Engineer: The target is tRNA (guanine-N(7)-)-methyltransferase.

Target sequence: MGRGRYPARLYVTAPPPEIAARYYRSWPAKELYHTPEHFPPVSAEGLFGYNAPLTLEFGCATGEYLCALAAAQPSSCFVGIDIVAKPLYRAVERAVAGNLSNILFIHADARLIYQRIPTAALHSIILHFPPPLLRNRQRNQLLVSPQLLECAARTLVPGGYLSFLTDHPALFALMQELLPAFPALRATPASVEELAVFESHYHRRWAARGRTISGLRIERVMED

Starting minibinder sequence: MSEIEKLYEGLKEFARRFLREYGPTLESEEEREELRRNIDRVIAQLEEAFEAHGGDISEDDLVILLLRLVARNGVAGYSAFWDMVYEFLQ

Structure prediction before any mutation:
């Protein structure tokens, strides 16, 4: 586990099967790539069995933020996706401790998830403090990409939005420079306070280091 | 050659490889020539920025800089560029 996005060391174990059945999925990259139809659609009905507003977080880590949202909004559904399994075990512990019934964590490569999300299935997408590229770890998670924005434009309901926060100026500039190619999306600058109703571990960590946090509210425009 | 210099040279070669592999998929010679000009500009701008930093740039920032230059310079097929860069960085 590297420095930055995830705690340097976590003392957690995989959840027991009955807990995992409620809160945890592991979607192997090879099967997701070659036979994506073996997995349920990433939608409220596909994953929870009923219709509700759905929020998807890419890179949910230990689930601190997403679990807090789920507790505060019991009539909505929440899905957290992360490529690293061990932080998700902590996220499951948080969901158990909160007795949450509206949250699910998926261990998967987020970029392979885009094709499993139906059109207009999401009320919001969260991309808070995504890591920059980690070349030497073979964990390429450059989520700020044209493919992410193509996904957001298709999968957000009109008026829904992608919440983007970063303390990395080059990554913020990249997102802004990609957006003109996506006329279905409209971005406005937004503060961390506007986009994150709860403080998270990474927000506290970067703020303590005096880093400037930049944000965009990237909205799927309403069609006339 | 330092690790950052190896990456820098590799990224320039990657951009040239993209031109060689993606260029033939374009329908017209005008489109292919425009791609060549745009890739040449990307490489030149990357060189100018790398020299200005004196090699004092992180590997992540250097890759992000290349991707920003591709977006800014209107490189045709820039989504394909992203797909290929993922493979390069694996």
């Amino acid at each position: 586990m590297g420095r930055g996005r995830y705690p340097a060391r976590l003392y957690v174990t995989a959840p027991p099967p009955e807990i995992a059945a409620r809160y945890y999925r592991s979607w192997p990259a090879k099967e997701l790539y070659h036979t994506p139809e073996h997995f349920p659609p990433v939608s409220a009905e596909g994953l929870f069995g009923y219709n509700a507003p759905l929020t998807l977080e890419f890179g949910c880590a230990t689930g601190e933020y997403l679990c807090a949202l789920a507790a505060a909004q019991p009539s909505s559904c929440f899905v957290g996706i992360d490529i690293v399994a061990k932080p998700l075990y902590r996220a499951v512990e948080r969901a158990v401790a909160g007795n949450l019934s509206n949250i699910l964590f998926i261990h998967a490569d987020a970029r392979l998830i885009y094709q499993r999300i139906p059109t207009a299935a999401l009320h919001s997408i969260i991309l808070h403090f995504p890591p920059p590229l980690l070349r030497n770890r073979q964990r390429n998670q450059l989520l700020v990409s044209p493919q992410l924005l193509e996904c957001a434009a298709r999968t957000l309901v009109p008026g829904g939005y992608l919440s983007f926060l970063t303390d990395h100026p080059a990554l913020f500039a990249l997102m802004q420079e990609l957006l003109p190619a996506f006329p279905a999306l409209r971005a406005t600058p937004a503060s961390v306070e506007e986009l994150a109703v709860f403080e998270s571990h990474y927000h506290r960590r970067w703020a303590a280091r005096g880093r400037t946090i930049s944000g965009l509210r990237i909205e799927r425009v309403m069609e006339d | 050659m330092s690790e950052i210099e190896k990456l820098y040279e590799g990224l320039k070669e990657f951009a040239r490889r993209f031109l060689r592999e993606y260029g033939p998929t374009l329908e017209s010679e005008e489109e292919r020539e425009e791609l060549r000009r745009n890739i040449d500009r990307v490489i030149a701008q990357l060189e100018e920025a790398f020299e200005a930093h004196g090699g004092d740039i992180s590997e992540d920032d250097l890759v992000i800089l290349l991707l920003r230059l591709v977006a800014r310079n209107g490189v045709a097929g820039y989504s394909a560029f992203w797909d290929m860069v993922y493979e390069f960085l694996q």

Analyst: Every structure and effect here comes from prediction, and none has been measured.

Engineer: What does L67F do in helix 3 of the binder?

Analyst: Predicted affinity falls. Leu67 only grazes the target's Leu142 and Leu174. Phenylalanine packs against both, but the binder's Trp82 loses its contact with Leu174, so the larger ring may be competing with a neighbor for that surface. The starting sequence remains the working design.

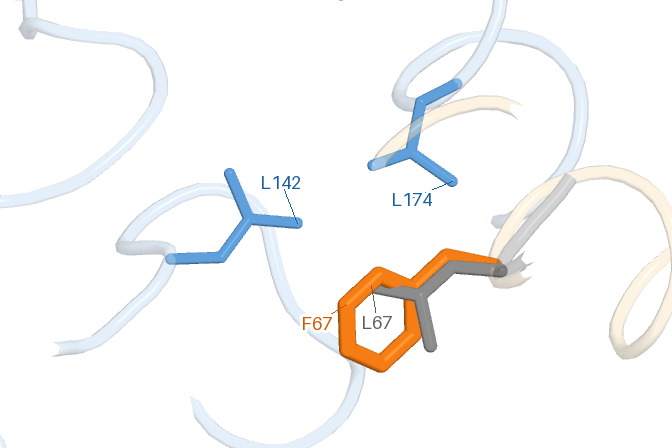
L67F beside target Leu142 and Leu174, with the old side chain gray, the new one orange and target residues blue. In every panel, a dashed line is a polar contact in that particular model; the discussion ignores those that don't recur across predictions.

Engineer: And Q90E, at the binder's C-terminus?

Analyst: It is predicted to be neutral. Neither glutamine nor glutamate holds a lasting contact with the target, which probably explains why the added charge matters little. Gln90 stays.

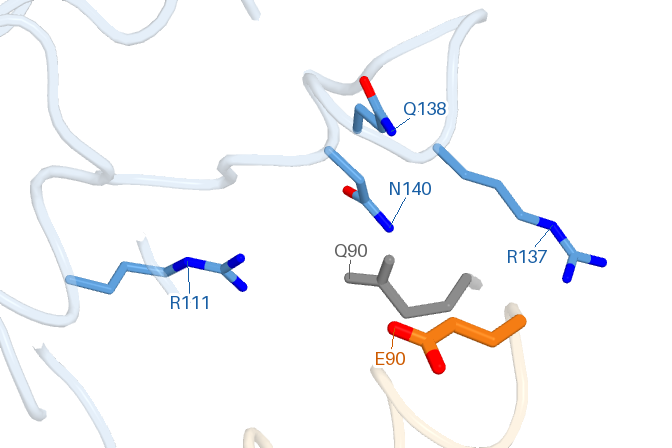
Q90E with target Arg111, Arg137, Gln138 and Asn140.

Engineer: How does L7Y/R68H/L89F fare?

Analyst: It ranks far lower and is dropped. In the working design, Arg68 on helix 3 lies against target Ala173, Leu174 and Glu177, forming a salt bridge with the glutamate. The binder's Leu7, in helix 1, and Leu89, in helix 4, have no consistent target contact. The mutant cannot be placed reliably on the target, so its contacts are unknown, and no single mutation can be blamed.

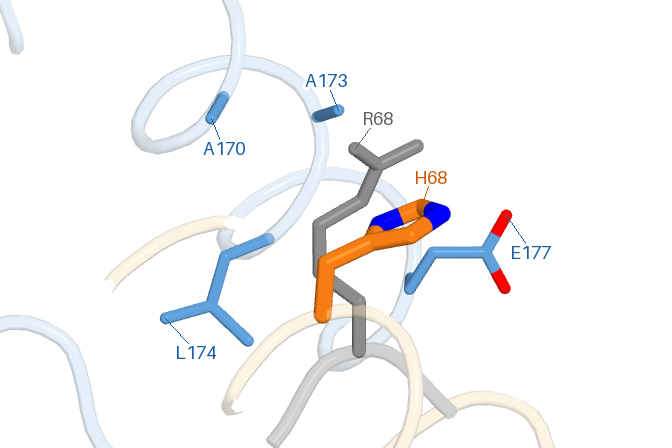
R68H with target Ala170, Ala173, Leu174 and Glu177.

Engineer: What about W82F, in helix 4?

Analyst: Predicted affinity rises, and this mutant becomes the working design. Both rings contact target Ser145, Pro146, Leu174 and Leu178, so the contacts alone don't explain the gain. The smaller phenyl ring may simply fit this largely hydrophobic patch more comfortably.

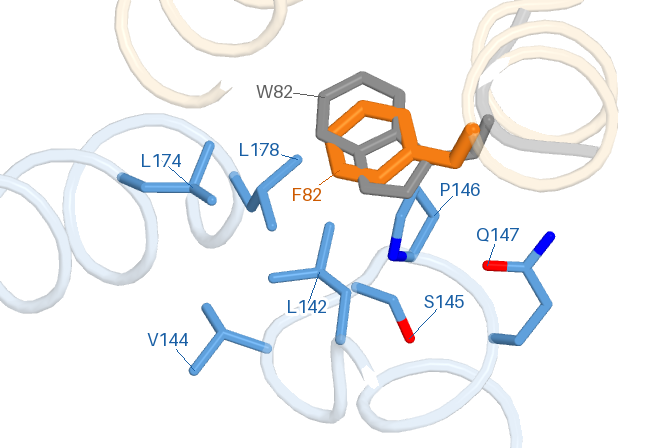
W82F among target residues including Ser145, Pro146, Leu174 and Leu178.

Engineer: What happens with Y78E, on the same helix?

Analyst: Predicted affinity falls sharply. Tyr78 rests on target Pro146, whereas glutamate finds no stable partner, and the binder sits differently on the target. Aromatic rings pack well against proline, and a charged carboxylate is probably a poor substitute. Tyr78 is kept.

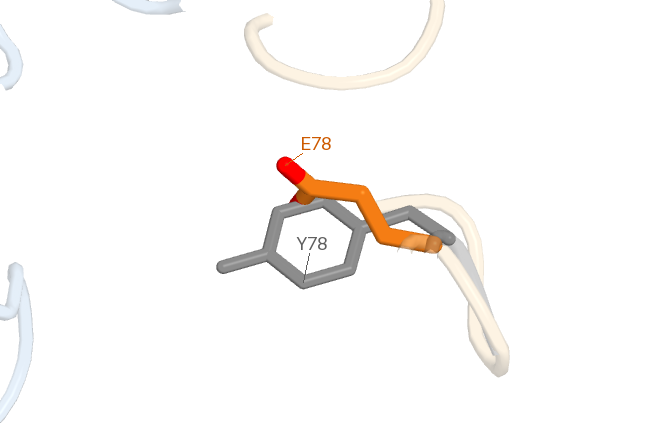
Y78E, with the earlier binder superimposed on the new pose and no target residue near enough to show.

Engineer: How does D60I/V63E/L67I, all in helix 3, compare?

Analyst: It is predicted to be strongly deleterious and is set aside. Beforehand, binder Asp60 contacts Pro132 and Leu133 in a target loop, binder Val63 also meets Leu133, and binder Leu67 brushes target Leu142 and Leu174. The mutant has no trustworthy placement. Putting a charge where valine meets leucine could be costly, but the three effects cannot be separated.

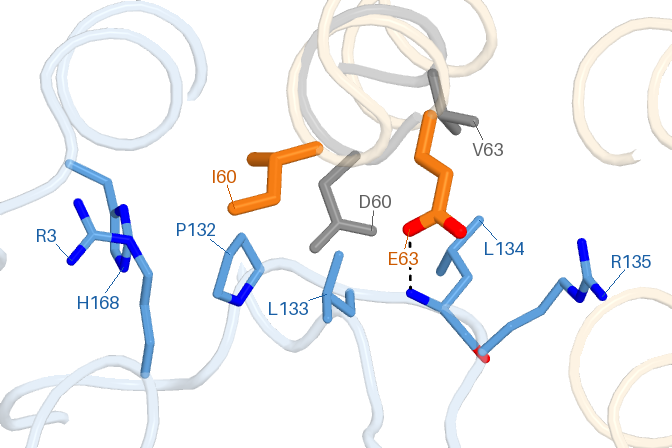
D60I and V63E with target residues including Pro132, Leu133 and Leu134.

Engineer: And I64W, also in helix 3?

Analyst: That mutant ranks far lower. Ile64 sits against target Ala170 and Leu174. Tryptophan keeps both and reaches Leu142 and Leu171 too, so lost contacts are not the explanation. Its bulk may strain the fit between the helices. The working design keeps isoleucine.

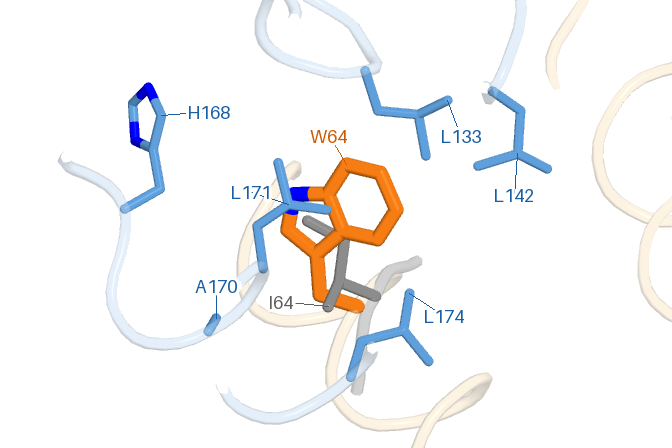
I64W with target residues including Leu142, Ala170, Leu171 and Leu174.

Engineer: What does F82V do?

Analyst: It brings a large fall in predicted affinity. Of phenylalanine's target partners, Ser145, Pro146, Leu174 and Leu178, valine retains only the proline. The short, branched side chain apparently cannot span the patch, and it is also less suited to a helix. Binder Leu67 and Ser79 gain packing against target Leu174 and Gln147, respectively, without making up the loss. Phe82 stays.

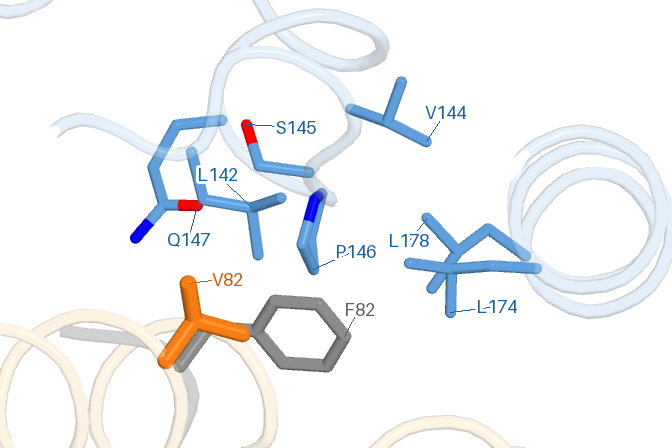
F82V with target residues including Ser145, Pro146, Leu174 and Leu178.

Engineer: Where does D60T/F82Q/Q90Y rank?

Analyst: Lower, despite several new hydrogen bonds. Thr60 keeps the contact with target Pro132 and bonds to the backbone of Leu133. Gln82 touches target Leu142 and Ser145 and bonds to the backbone of Val144, but gives up Pro146, Leu174 and Leu178. Where Gln90 only skims target Arg137, Tyr90 lies along Leu134, Arg135 and Asn136, with hydrogen bonds to Leu134 and Arg137.

Elsewhere, binder Ile64, Leu67 and Tyr78 gain packing, while Ser79 loses its backbone hydrogen bond to target Gln147. Losing the Phe82 ring may outweigh the gains, though this mutant doesn't isolate it. None of the three is carried forward.

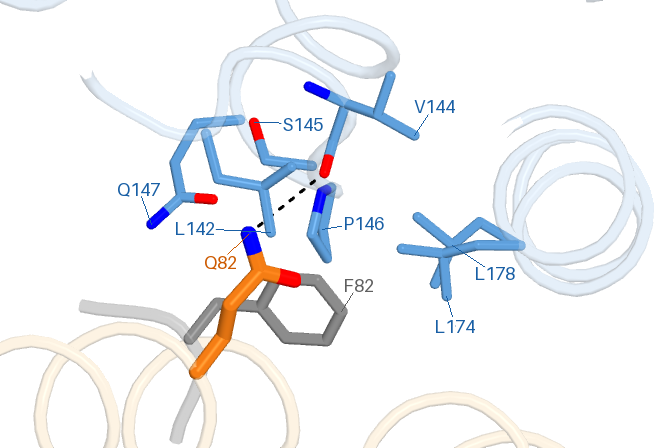
F82Q with target residues including Leu142, Val144 and Ser145.

Engineer: What about E59Q, in helix 3?

Analyst: Predicted affinity is essentially unchanged. Glu59 forms a salt bridge with target Arg135, and glutamine hydrogen-bonds to and packs against the same arginine. One interaction seems to stand in for the other, so the charge looks dispensable. The working design is unaltered.

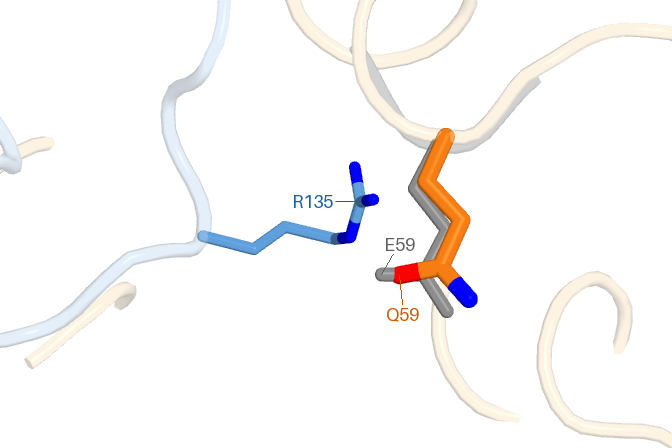
E59Q beside target Arg135.

Engineer: And F82D?

Analyst: It ranks far lower and is discarded. The packing against target Ser145, Pro146, Leu174 and Leu178 disappears, and the binder adopts another pose in which Asp82 forms a salt bridge with target Lys86. Burying a carboxylate among leucines is costly, which plausibly disfavors the original arrangement.

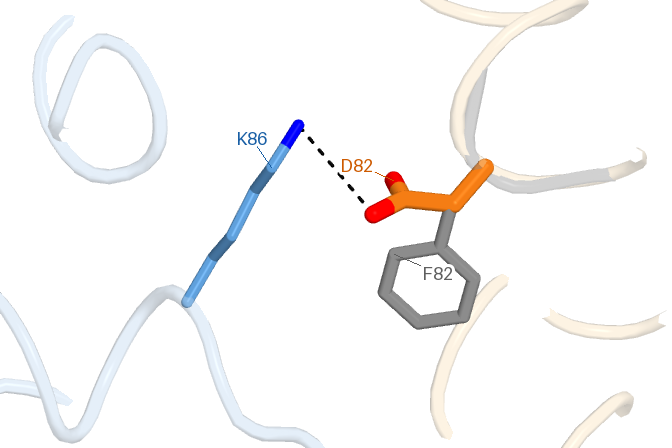
F82D with target Lys86, the earlier binder superimposed on the new pose.

Engineer: How does E59I/R68I/Y86Q fare?

Analyst: It is predicted to be beneficial, and all three mutations join W82F in the working design. Ile59 trades the salt bridge with target Arg135 for hydrophobic contact with Leu134. Ile68 still lies against target Ala173, Leu174 and Glu177, without arginine's salt bridge. On helix 4, Tyr86 contacts target Leu133 and Gln141, whereas Gln86 packs against Leu142 and hydrogen-bonds to its backbone and to target Arg111.

The isoleucines plausibly suit the nearby leucines, and an amide can both donate and accept hydrogen bonds. Which change supplies the gain is unresolved.

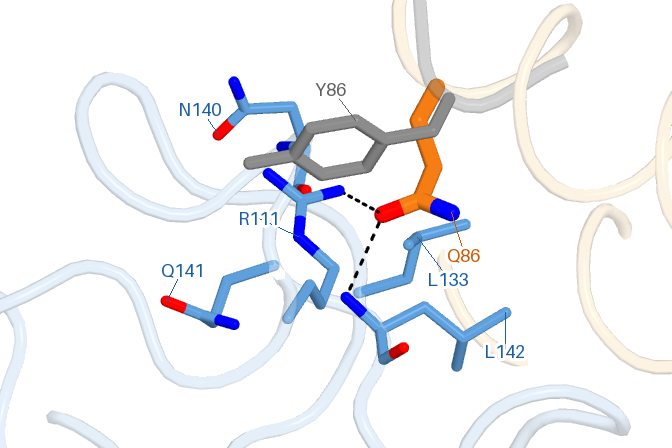
Y86Q with target Arg111, Leu133, Asn140, Gln141 and Leu142.

Engineer: What is the effect of I59M/D61H/A71H, along helix 3?

Analyst: Predicted affinity falls. Met59 meets target Leu134 just as isoleucine does. His61 packs against target Ala170, which Asp61 hardly reaches. His71 turns alanine's faint contacts with target Glu177 and Leu178 into fuller ones and hydrogen-bonds to Glu177, while binder Arg72 gains a backbone hydrogen bond to that glutamate. These added contacts don't account for the decline, and the mutations are left out.

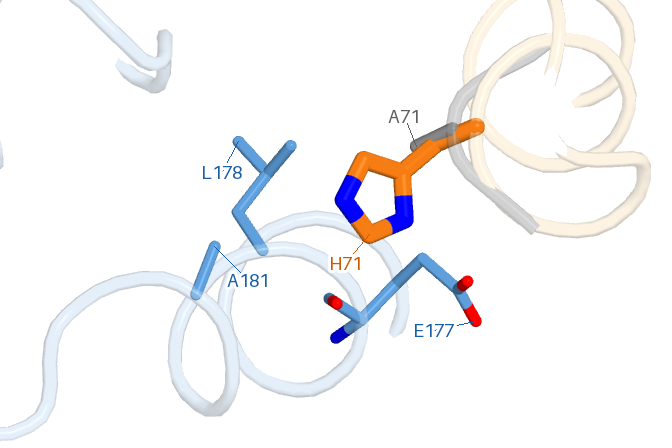
A71H with target Glu177, Leu178 and Ala181.

Engineer: What about Y78R?

Analyst: It ranks lower, so tyrosine stays. Arginine still contacts target Pro146, and binder Leu67 and Ala71 gain contacts with target Leu174 and Glu177, respectively. A flexible, charged side chain probably covers the proline less well than a ring, consistent with the result for glutamate here.

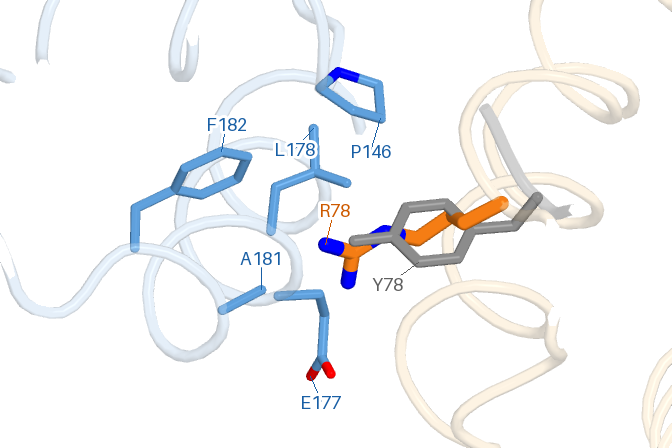
Y78R with target residues including Pro146, Glu177 and Leu178.

Engineer: And F82S?

Analyst: It is predicted to be deleterious and is not adopted. In the working design, Phe82 reaches target Leu142, Ser145, Pro146, Leu174 and Leu178, while serine just grazes Leu142. Binder Tyr78 picks up target Leu178, but binder Ser79 and Asp83 both lose their hydrogen bonds to target Gln147. The ring may therefore both fill the patch and help position helix 4.

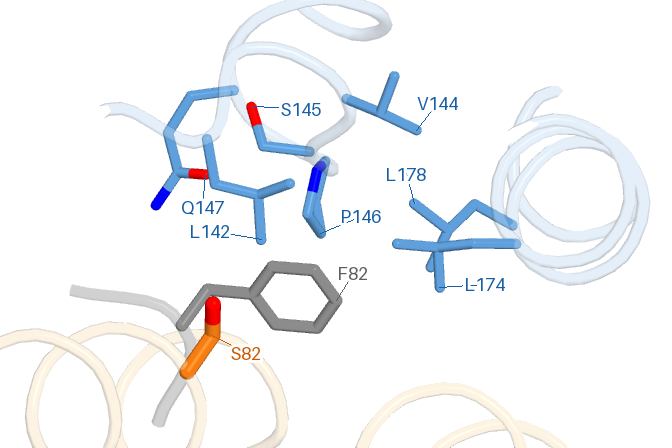
F82S with target residues including Leu142, Pro146, Gln147 and Leu174.

Engineer: Which design ranks highest overall?

Analyst: The one carrying E59I/R68I/W82F/Y86Q. It ranks far higher than the start, and its interface is predicted with confidence.

Final sequence: MSEIEKLYEGLKEFARRFLREYGPTLESEEEREELRRNIDRVIAQLEEAFEAHGGDISIDDLVILLLILVARNGVAGYSAFFDMVQEFLQ

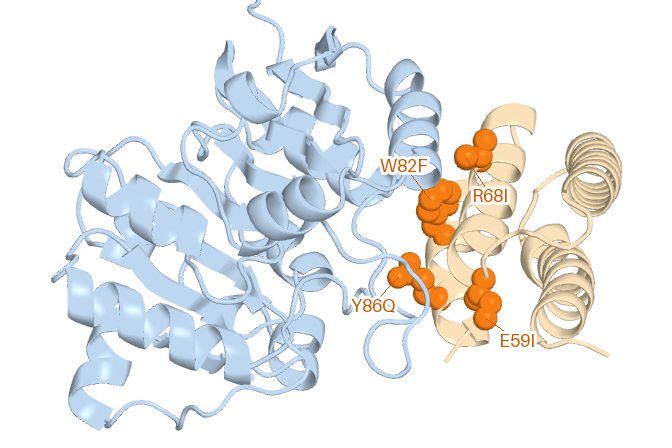
The final complex, with the target pale blue, the binder pale orange and side chains that differ from the start as orange spheres.

Engineer: What does this target want from a binder?

Analyst: The predictions favor two helices presenting closely fitted hydrophobic side chains. On binder helix 4, phenylalanine is preferred at position 82, among target Leu142, Pro146, Leu174 and Leu178, over tryptophan, valine, serine or aspartate. At position 78, tyrosine against target Pro146 outranks both charged replacements. On helix 3, position 64 favors isoleucine over tryptophan against target Ala170, Leu171 and Leu174.

Binder Ile59, Asp60, Val63 and Leu89 cover the target loop from Pro132 to Leu134, and Ile59, Ile68 and Gln86 are favored as a set. Polar contacts complete the modelled interface: binder Gln86 with target Arg111 and the Leu142 backbone, binder Ser79 and Asp83 with target Gln147, and binder Arg72 with target Glu177.

The predictions argue against charge at binder positions 78 and 82, small side chains at 82, and bulky rings at 64 and 67. They also caution against adding contacts for their own sake, since several mutants gain them and still rank lower.